Designing a minibinder against isopentenyl-diphosphate Delta-isomerase

Our target is isopentenyl-diphosphate Delta-isomerase from Gammaproteobacteria: MMSKNVEHIILVNPNDKEISSIEKILAHQYGMLHRAFSIFIFRSRHGKSELLLQKRSKNKYHCGGLWTNTCCSHPHPGEEIAMAANLRLKDEMGITTDLKKVGKFHYIAQLDKGMTENEIDHVFIGNYDGDDIPINVNEVEDYEWVDVTELEEDLTTNPQKYTPWLKKALELATKVYK

Our starting design is a 75-residue minibinder: NAEDDRRQQAAIRKDLRRARRVLRRRAREGLTGEVREGVEDMIYLLNVQLAIARRHRLDQDVIDDLIEVIRLLKQ

Two binder helices meet the site. From the first, Arg7 forms a salt bridge with target Glu23, while Asp15 and Arg18 hydrogen-bond to target Ser20. The second runs from the target's polar Asn13 and Lys17, past Ile19, to Tyr30 and Met32. Every structure and binding outcome here is computed, and none is measured. Each round mutates the binder and is compared with the current lead, the best design so far.

Round 1. We begin with aspartate 41 to glutamate, in the second helix. The aspartate hydrogen-bonds to target Asn13 and rests against it and Ile19. Predicted binding is sharply reduced, so we keep the starting design. The variant cannot be placed reliably on the target. Since the charge is unchanged, the extra length is the likely problem.

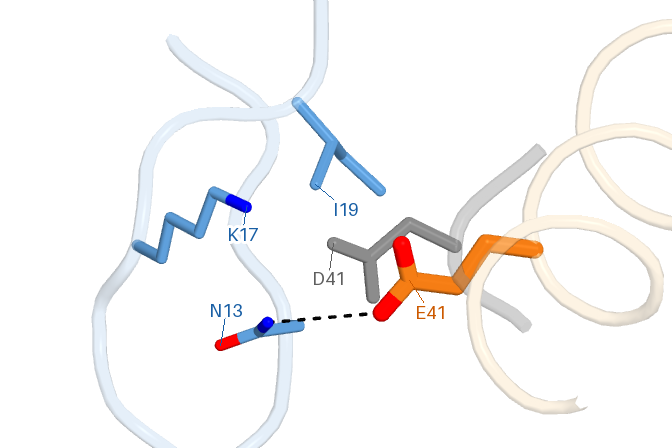
Aspartate 41 to glutamate near target Asn13, Lys17 and Ile19, with the old side chain gray, the new one orange and target residues blue. Each close-up shows one of several predicted models, with close polar atoms joined by dashes; the text goes by what most predictions agree on, which may be fewer bonds.

Round 2. Next is valine 39 to isoleucine, at a second-helix position with no consistent target contact. This is expected to help, and the variant becomes the current lead. Isoleucine makes no lasting contact either, but the binder shifts. Its Asp5 and Gln8 engage target Tyr30 and its Ala11 meets target Ile22, while its Glu37 loses hydrogen bonds to target Asn13 and Asn15. Perhaps the added carbon adjusts packing within the binder.

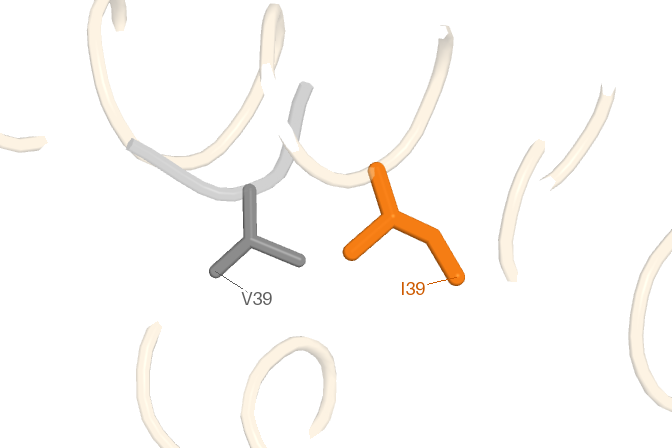
Valine 39 to isoleucine, with no target residue near enough to draw.

Round 3. Now take aspartate 41 to glutamine. In the current lead, the aspartate lies against target Lys17 and Ile19 and forms a salt bridge with the lysine. The mutation is predicted to destabilize the complex severely, and we drop it. No dependable binding arrangement emerges. Glutamine removes the charge, but glutamate kept it and also fared badly, so a short side chain probably matters here.

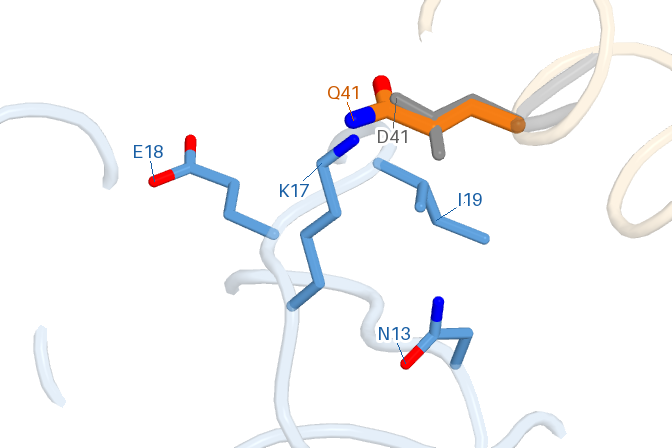
Aspartate 41 to glutamine, overlaid on the earlier pose, near target Asn13, Lys17 and Ile19.

Round 4. Here we pair aspartate 4 to tyrosine with tyrosine 44 to isoleucine. In the first helix, Asp4 touches target Leu26 and makes a backbone hydrogen bond to Tyr30. In the second, Tyr44 covers target Asn13, Pro14 and Ile19. The pair ranks far lower and is set aside. Both new residues only graze the target, and the binder moves, losing its Arg7 salt bridge. Removing the broad ring at 44 may be responsible, but this round cannot separate the mutations.

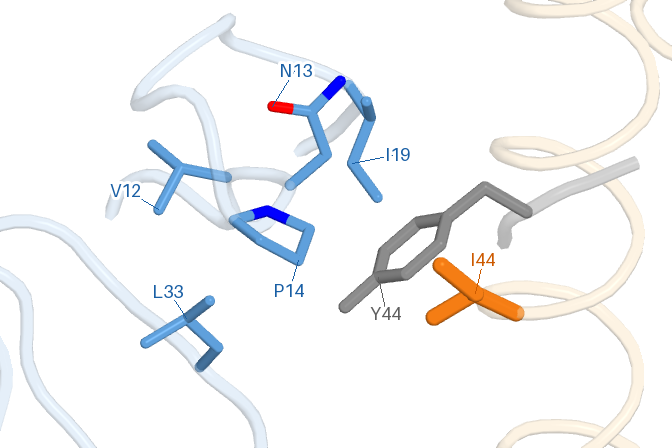
Tyrosine 44 to isoleucine near target Asn13, Pro14 and Ile19.

Round 5. We turn to asparagine 1 to tyrosine, at the binder's tip, which has no regular contact with the target. This is predicted to diminish binding greatly, so asparagine stays. Tyrosine finds no steady partner either, and the contacts leave the drop unexplained.

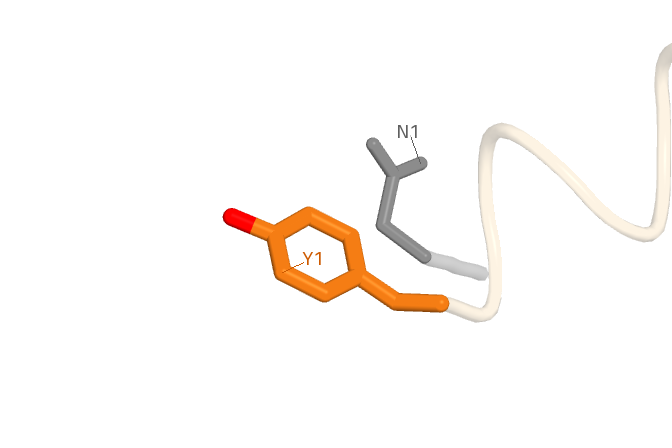
Asparagine 1 to tyrosine, with the old binder overlaid on the new pose and no target residue in drawing range.

Round 6. Consider tyrosine 44 to phenylalanine, which removes the hydroxyl from the ring lying over target Asn13, Pro14 and Ile19. Predicted binding is essentially unchanged, and the current lead keeps tyrosine. Phenylalanine covers the same residues, suggesting that the ring does the work and the hydroxyl adds little.

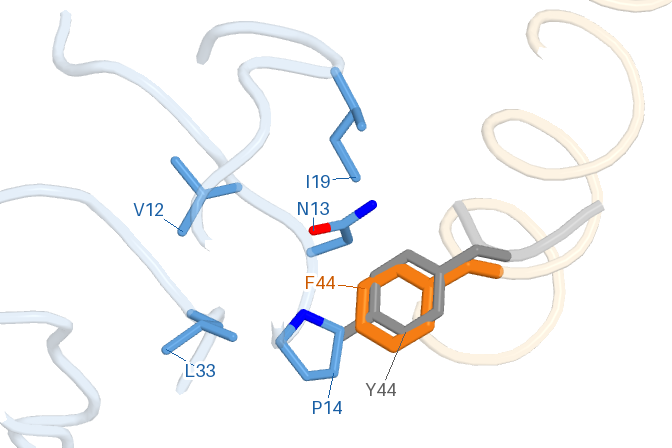
Tyrosine 44 to phenylalanine near target Asn13, Pro14 and Ile19.

Round 7. In the first helix we try alanine 11 to leucine. The alanine's methyl group sits against target Ile22. The mutation is expected to hurt badly and is discarded. Leucine still touches Ile22 and gains no other partner. Although both side chains are hydrophobic, the gap may suit only a small one.

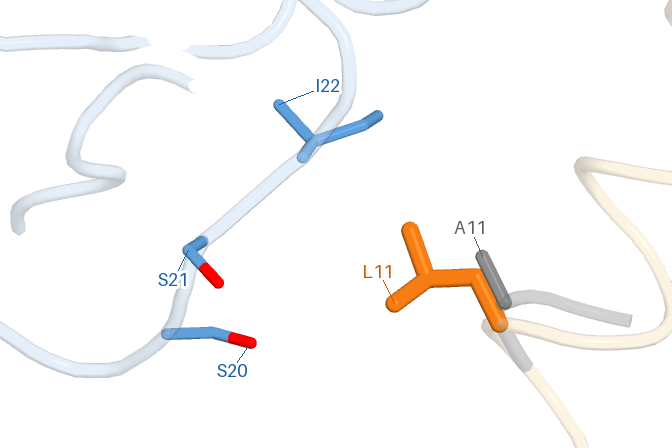
Alanine 11 to leucine near target Ser20, Ser21 and Ile22.

Round 8. Farther along the second helix comes histidine 56 to tyrosine. The histidine leans on target Tyr30. This variant ranks higher and takes over as the current lead. The partner is still Tyr30, so the gain plausibly comes from a larger aromatic surface meeting the target's ring.

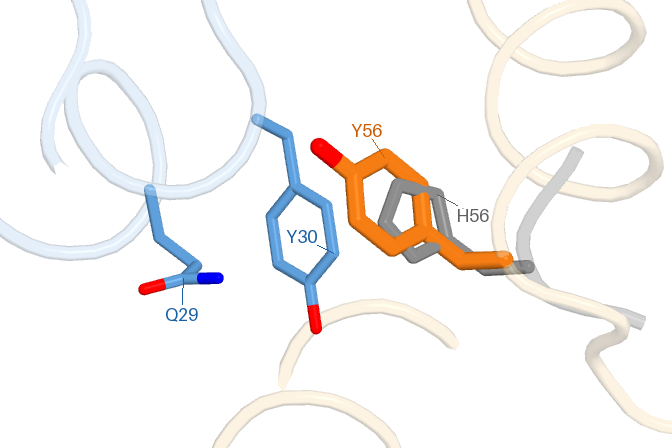
Histidine 56 to tyrosine beside target Gln29 and Tyr30.

Round 9. One turn back, we try isoleucine 52 to phenylalanine. The isoleucine nestles against target Tyr30 and Met32. The predicted complex is strongly destabilized, and we retain isoleucine. The variant has no convincing placement on the target, possibly because a rigid ring fits poorly where the branched side chain meets both residues.

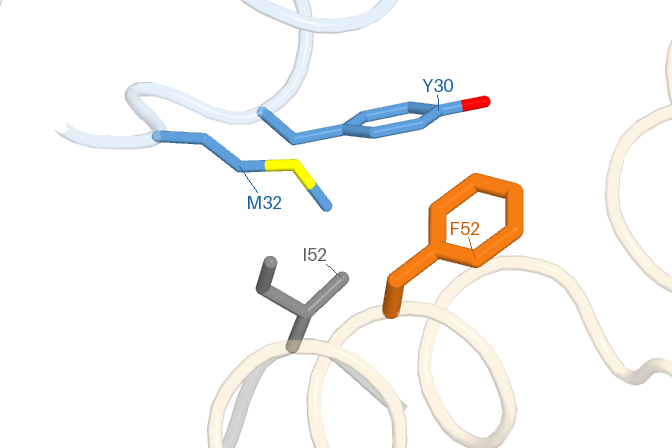
Isoleucine 52 to phenylalanine near target Tyr30 and Met32.

Round 10. This round combines aspartate 41 to phenylalanine with tyrosine 56 to histidine. Asp41 pairs with target Lys17 and touches Ile19, while Tyr56 rests on target Tyr30. Predicted binding is greatly reduced, and neither mutation is kept. The binder's position becomes uncertain. Both may contribute: histidine undoes the gain of round 8, and phenylalanine puts uncharged bulk where longer side chains have already fared poorly.

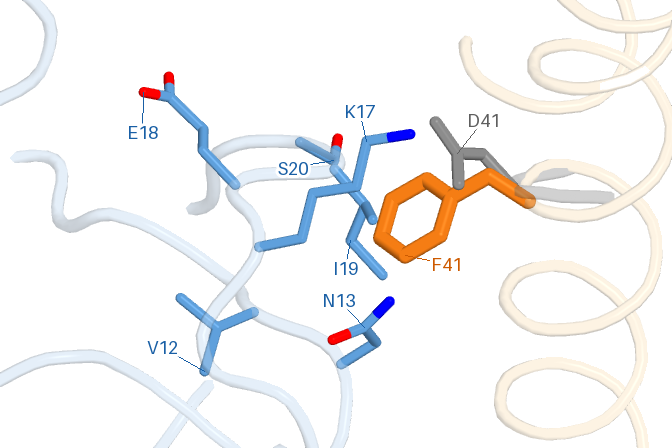
Aspartate 41 to phenylalanine, overlaid on the earlier pose, near target Asn13, Lys17 and Ile19.

Round 11. Now we make tyrosine 44 to glutamine together with tyrosine 56 to leucine. The first ring covers target Asn13, Pro14 and Ile19, and the second meets target Tyr30. This design ranks much lower, leaving the current lead in place. Neither replacement holds a contact, and the binder shifts, pulling its Asp4 off target Leu26 and Tyr30. The rings probably help seat the second helix, though we cannot apportion the loss.

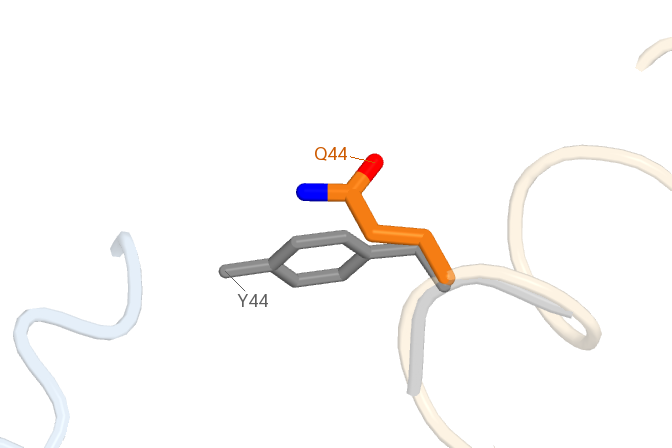
Tyrosine 44 to glutamine, with the old binder overlaid on the new pose and no target residue close enough to show.

Round 12. We next pair aspartate 4 to tyrosine with glutamine 49 to tyrosine. Asp4 touches target Leu26 and Tyr30, with a backbone hydrogen bond to the latter. Gln49, in the second helix, only brushes target Met32. Together the mutations are predicted to boost binding, and both enter the current lead. Tyr4 keeps the hydrogen bond and spreads across target Ile25, Leu26, Gln29 and Tyr30, while Tyr49 settles against Met32. Both rings plausibly cover nonpolar surface better, but neither can be credited alone. Tyr4 also appeared in round 4, which strengthens our suspicion of the isoleucine at 44 there.

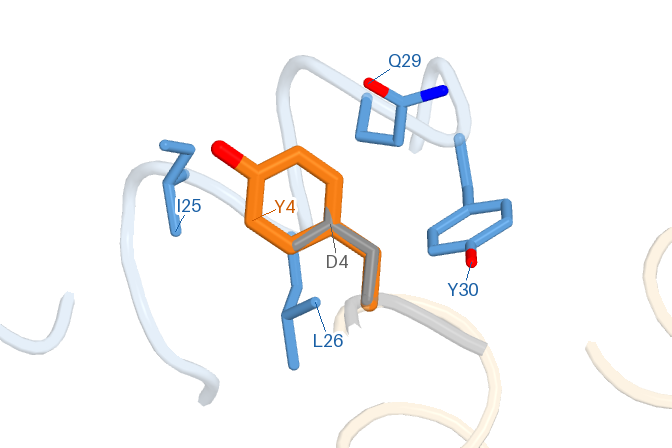
Aspartate 4 to tyrosine near target Ile25, Leu26, Gln29 and Tyr30.

Round 13. Take tyrosine 4 to leucine along with isoleucine 52 to phenylalanine. Tyr4 spans target Ile25, Leu26, Gln29 and Tyr30, and Ile52 touches target Tyr30 and Met32. Predicted binding is reduced, so both are rejected. Leu4 reaches only Leu26 and Gln29 and lacks the backbone hydrogen bond. Phe52 is accommodated this time, touching Tyr30 but missing Met32. Lost coverage at either position could explain the decline.

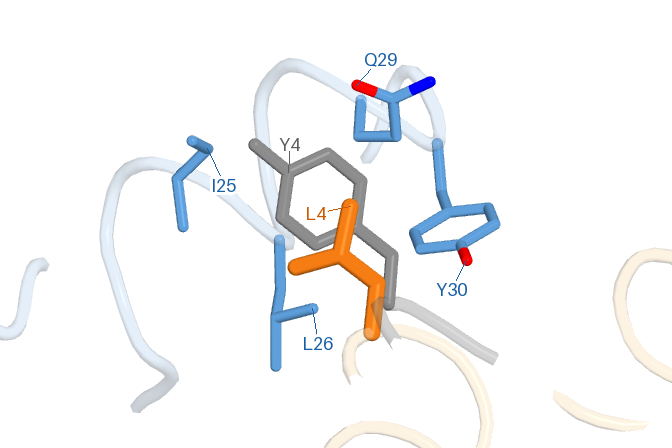
Tyrosine 4 to leucine near target Ile25, Leu26, Gln29 and Tyr30.

Round 14. In the first helix, we try aspartate 15 to glutamate. The aspartate hydrogen-bonds to target Ser20. The variant ranks about level with the current lead, which we keep. Glutamate preserves that bond, and binder Tyr49 also reaches target Ile22. Unlike position 41, this spot seems to have room for a longer acid.

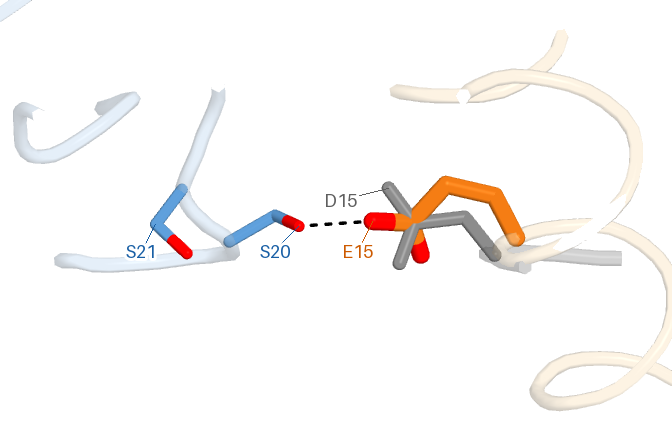
Aspartate 15 to glutamate near target Ser20 and Ser21.

Round 15. Here the mutation is leucine 45 to glutamine, in the second helix, where leucine presses against target Ile19. It is predicted to diminish binding drastically and is not adopted. No trustworthy placement is found, probably because a polar amide is a poor partner for the hydrophobic isoleucine.

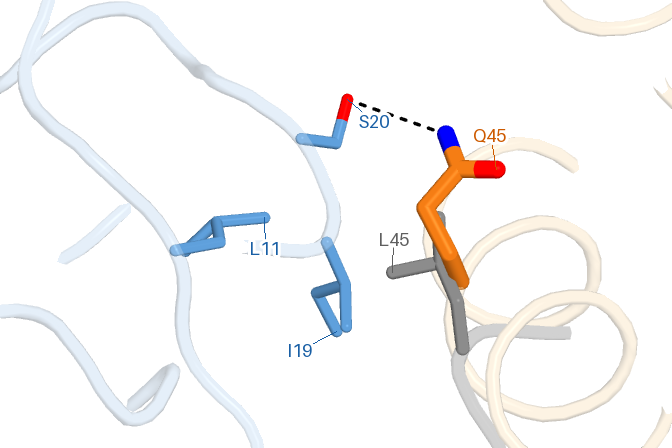
Leucine 45 to glutamine near target Leu11, Ile19 and Ser20.

The best design overall is the one from round 12: NAEYDRRQQAAIRKDLRRARRVLRRRAREGLTGEVREGIEDMIYLLNVYLAIARRYRLDQDVIDDLIEVIRLLKQ

It carries aspartate 4 to tyrosine, valine 39 to isoleucine, glutamine 49 to tyrosine and histidine 56 to tyrosine. It ranks far higher than the start, and its interface is predicted with confidence.

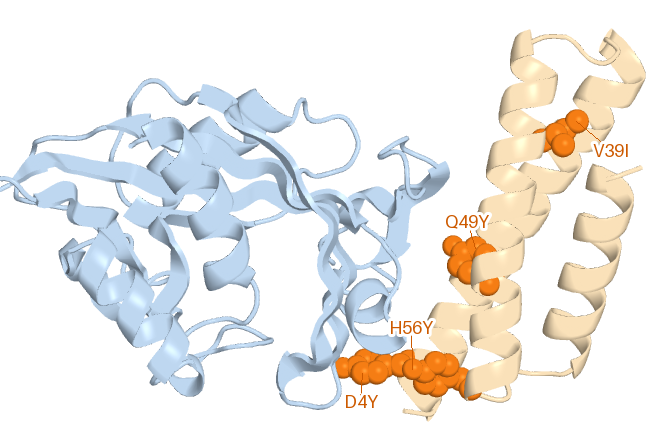
The final complex, with the target pale blue, the binder pale orange and side chains that differ from the start as orange spheres.

So what does this target want? The predictions favor surrounding its Tyr30 and Met32 with rings and nonpolar side chains: tyrosine at binder position 56, isoleucine at 52, and tyrosines at 4 and 49, whose benefit appears as a pair. Around target Ile19, they favor an aromatic ring at binder position 44, hydrophobic leucine at 45, and a short aspartate at 41 that pairs with target Lys17. Along the first helix, they favor a small alanine at 11 against target Ile22 and accept either acid at 15 for target Ser20. Binder Arg7 and Glu37, never varied, supply salt bridges to target Glu23 and Lys17.

The predictions argue against lengthening 41, adding bulk at 11, putting phenylalanine at 52 or making 45 polar, and, less directly, against removing the ring at 44. Positions without target contacts deserve attention too: the predictions favor isoleucine over valine at 39, and asparagine over tyrosine at 1.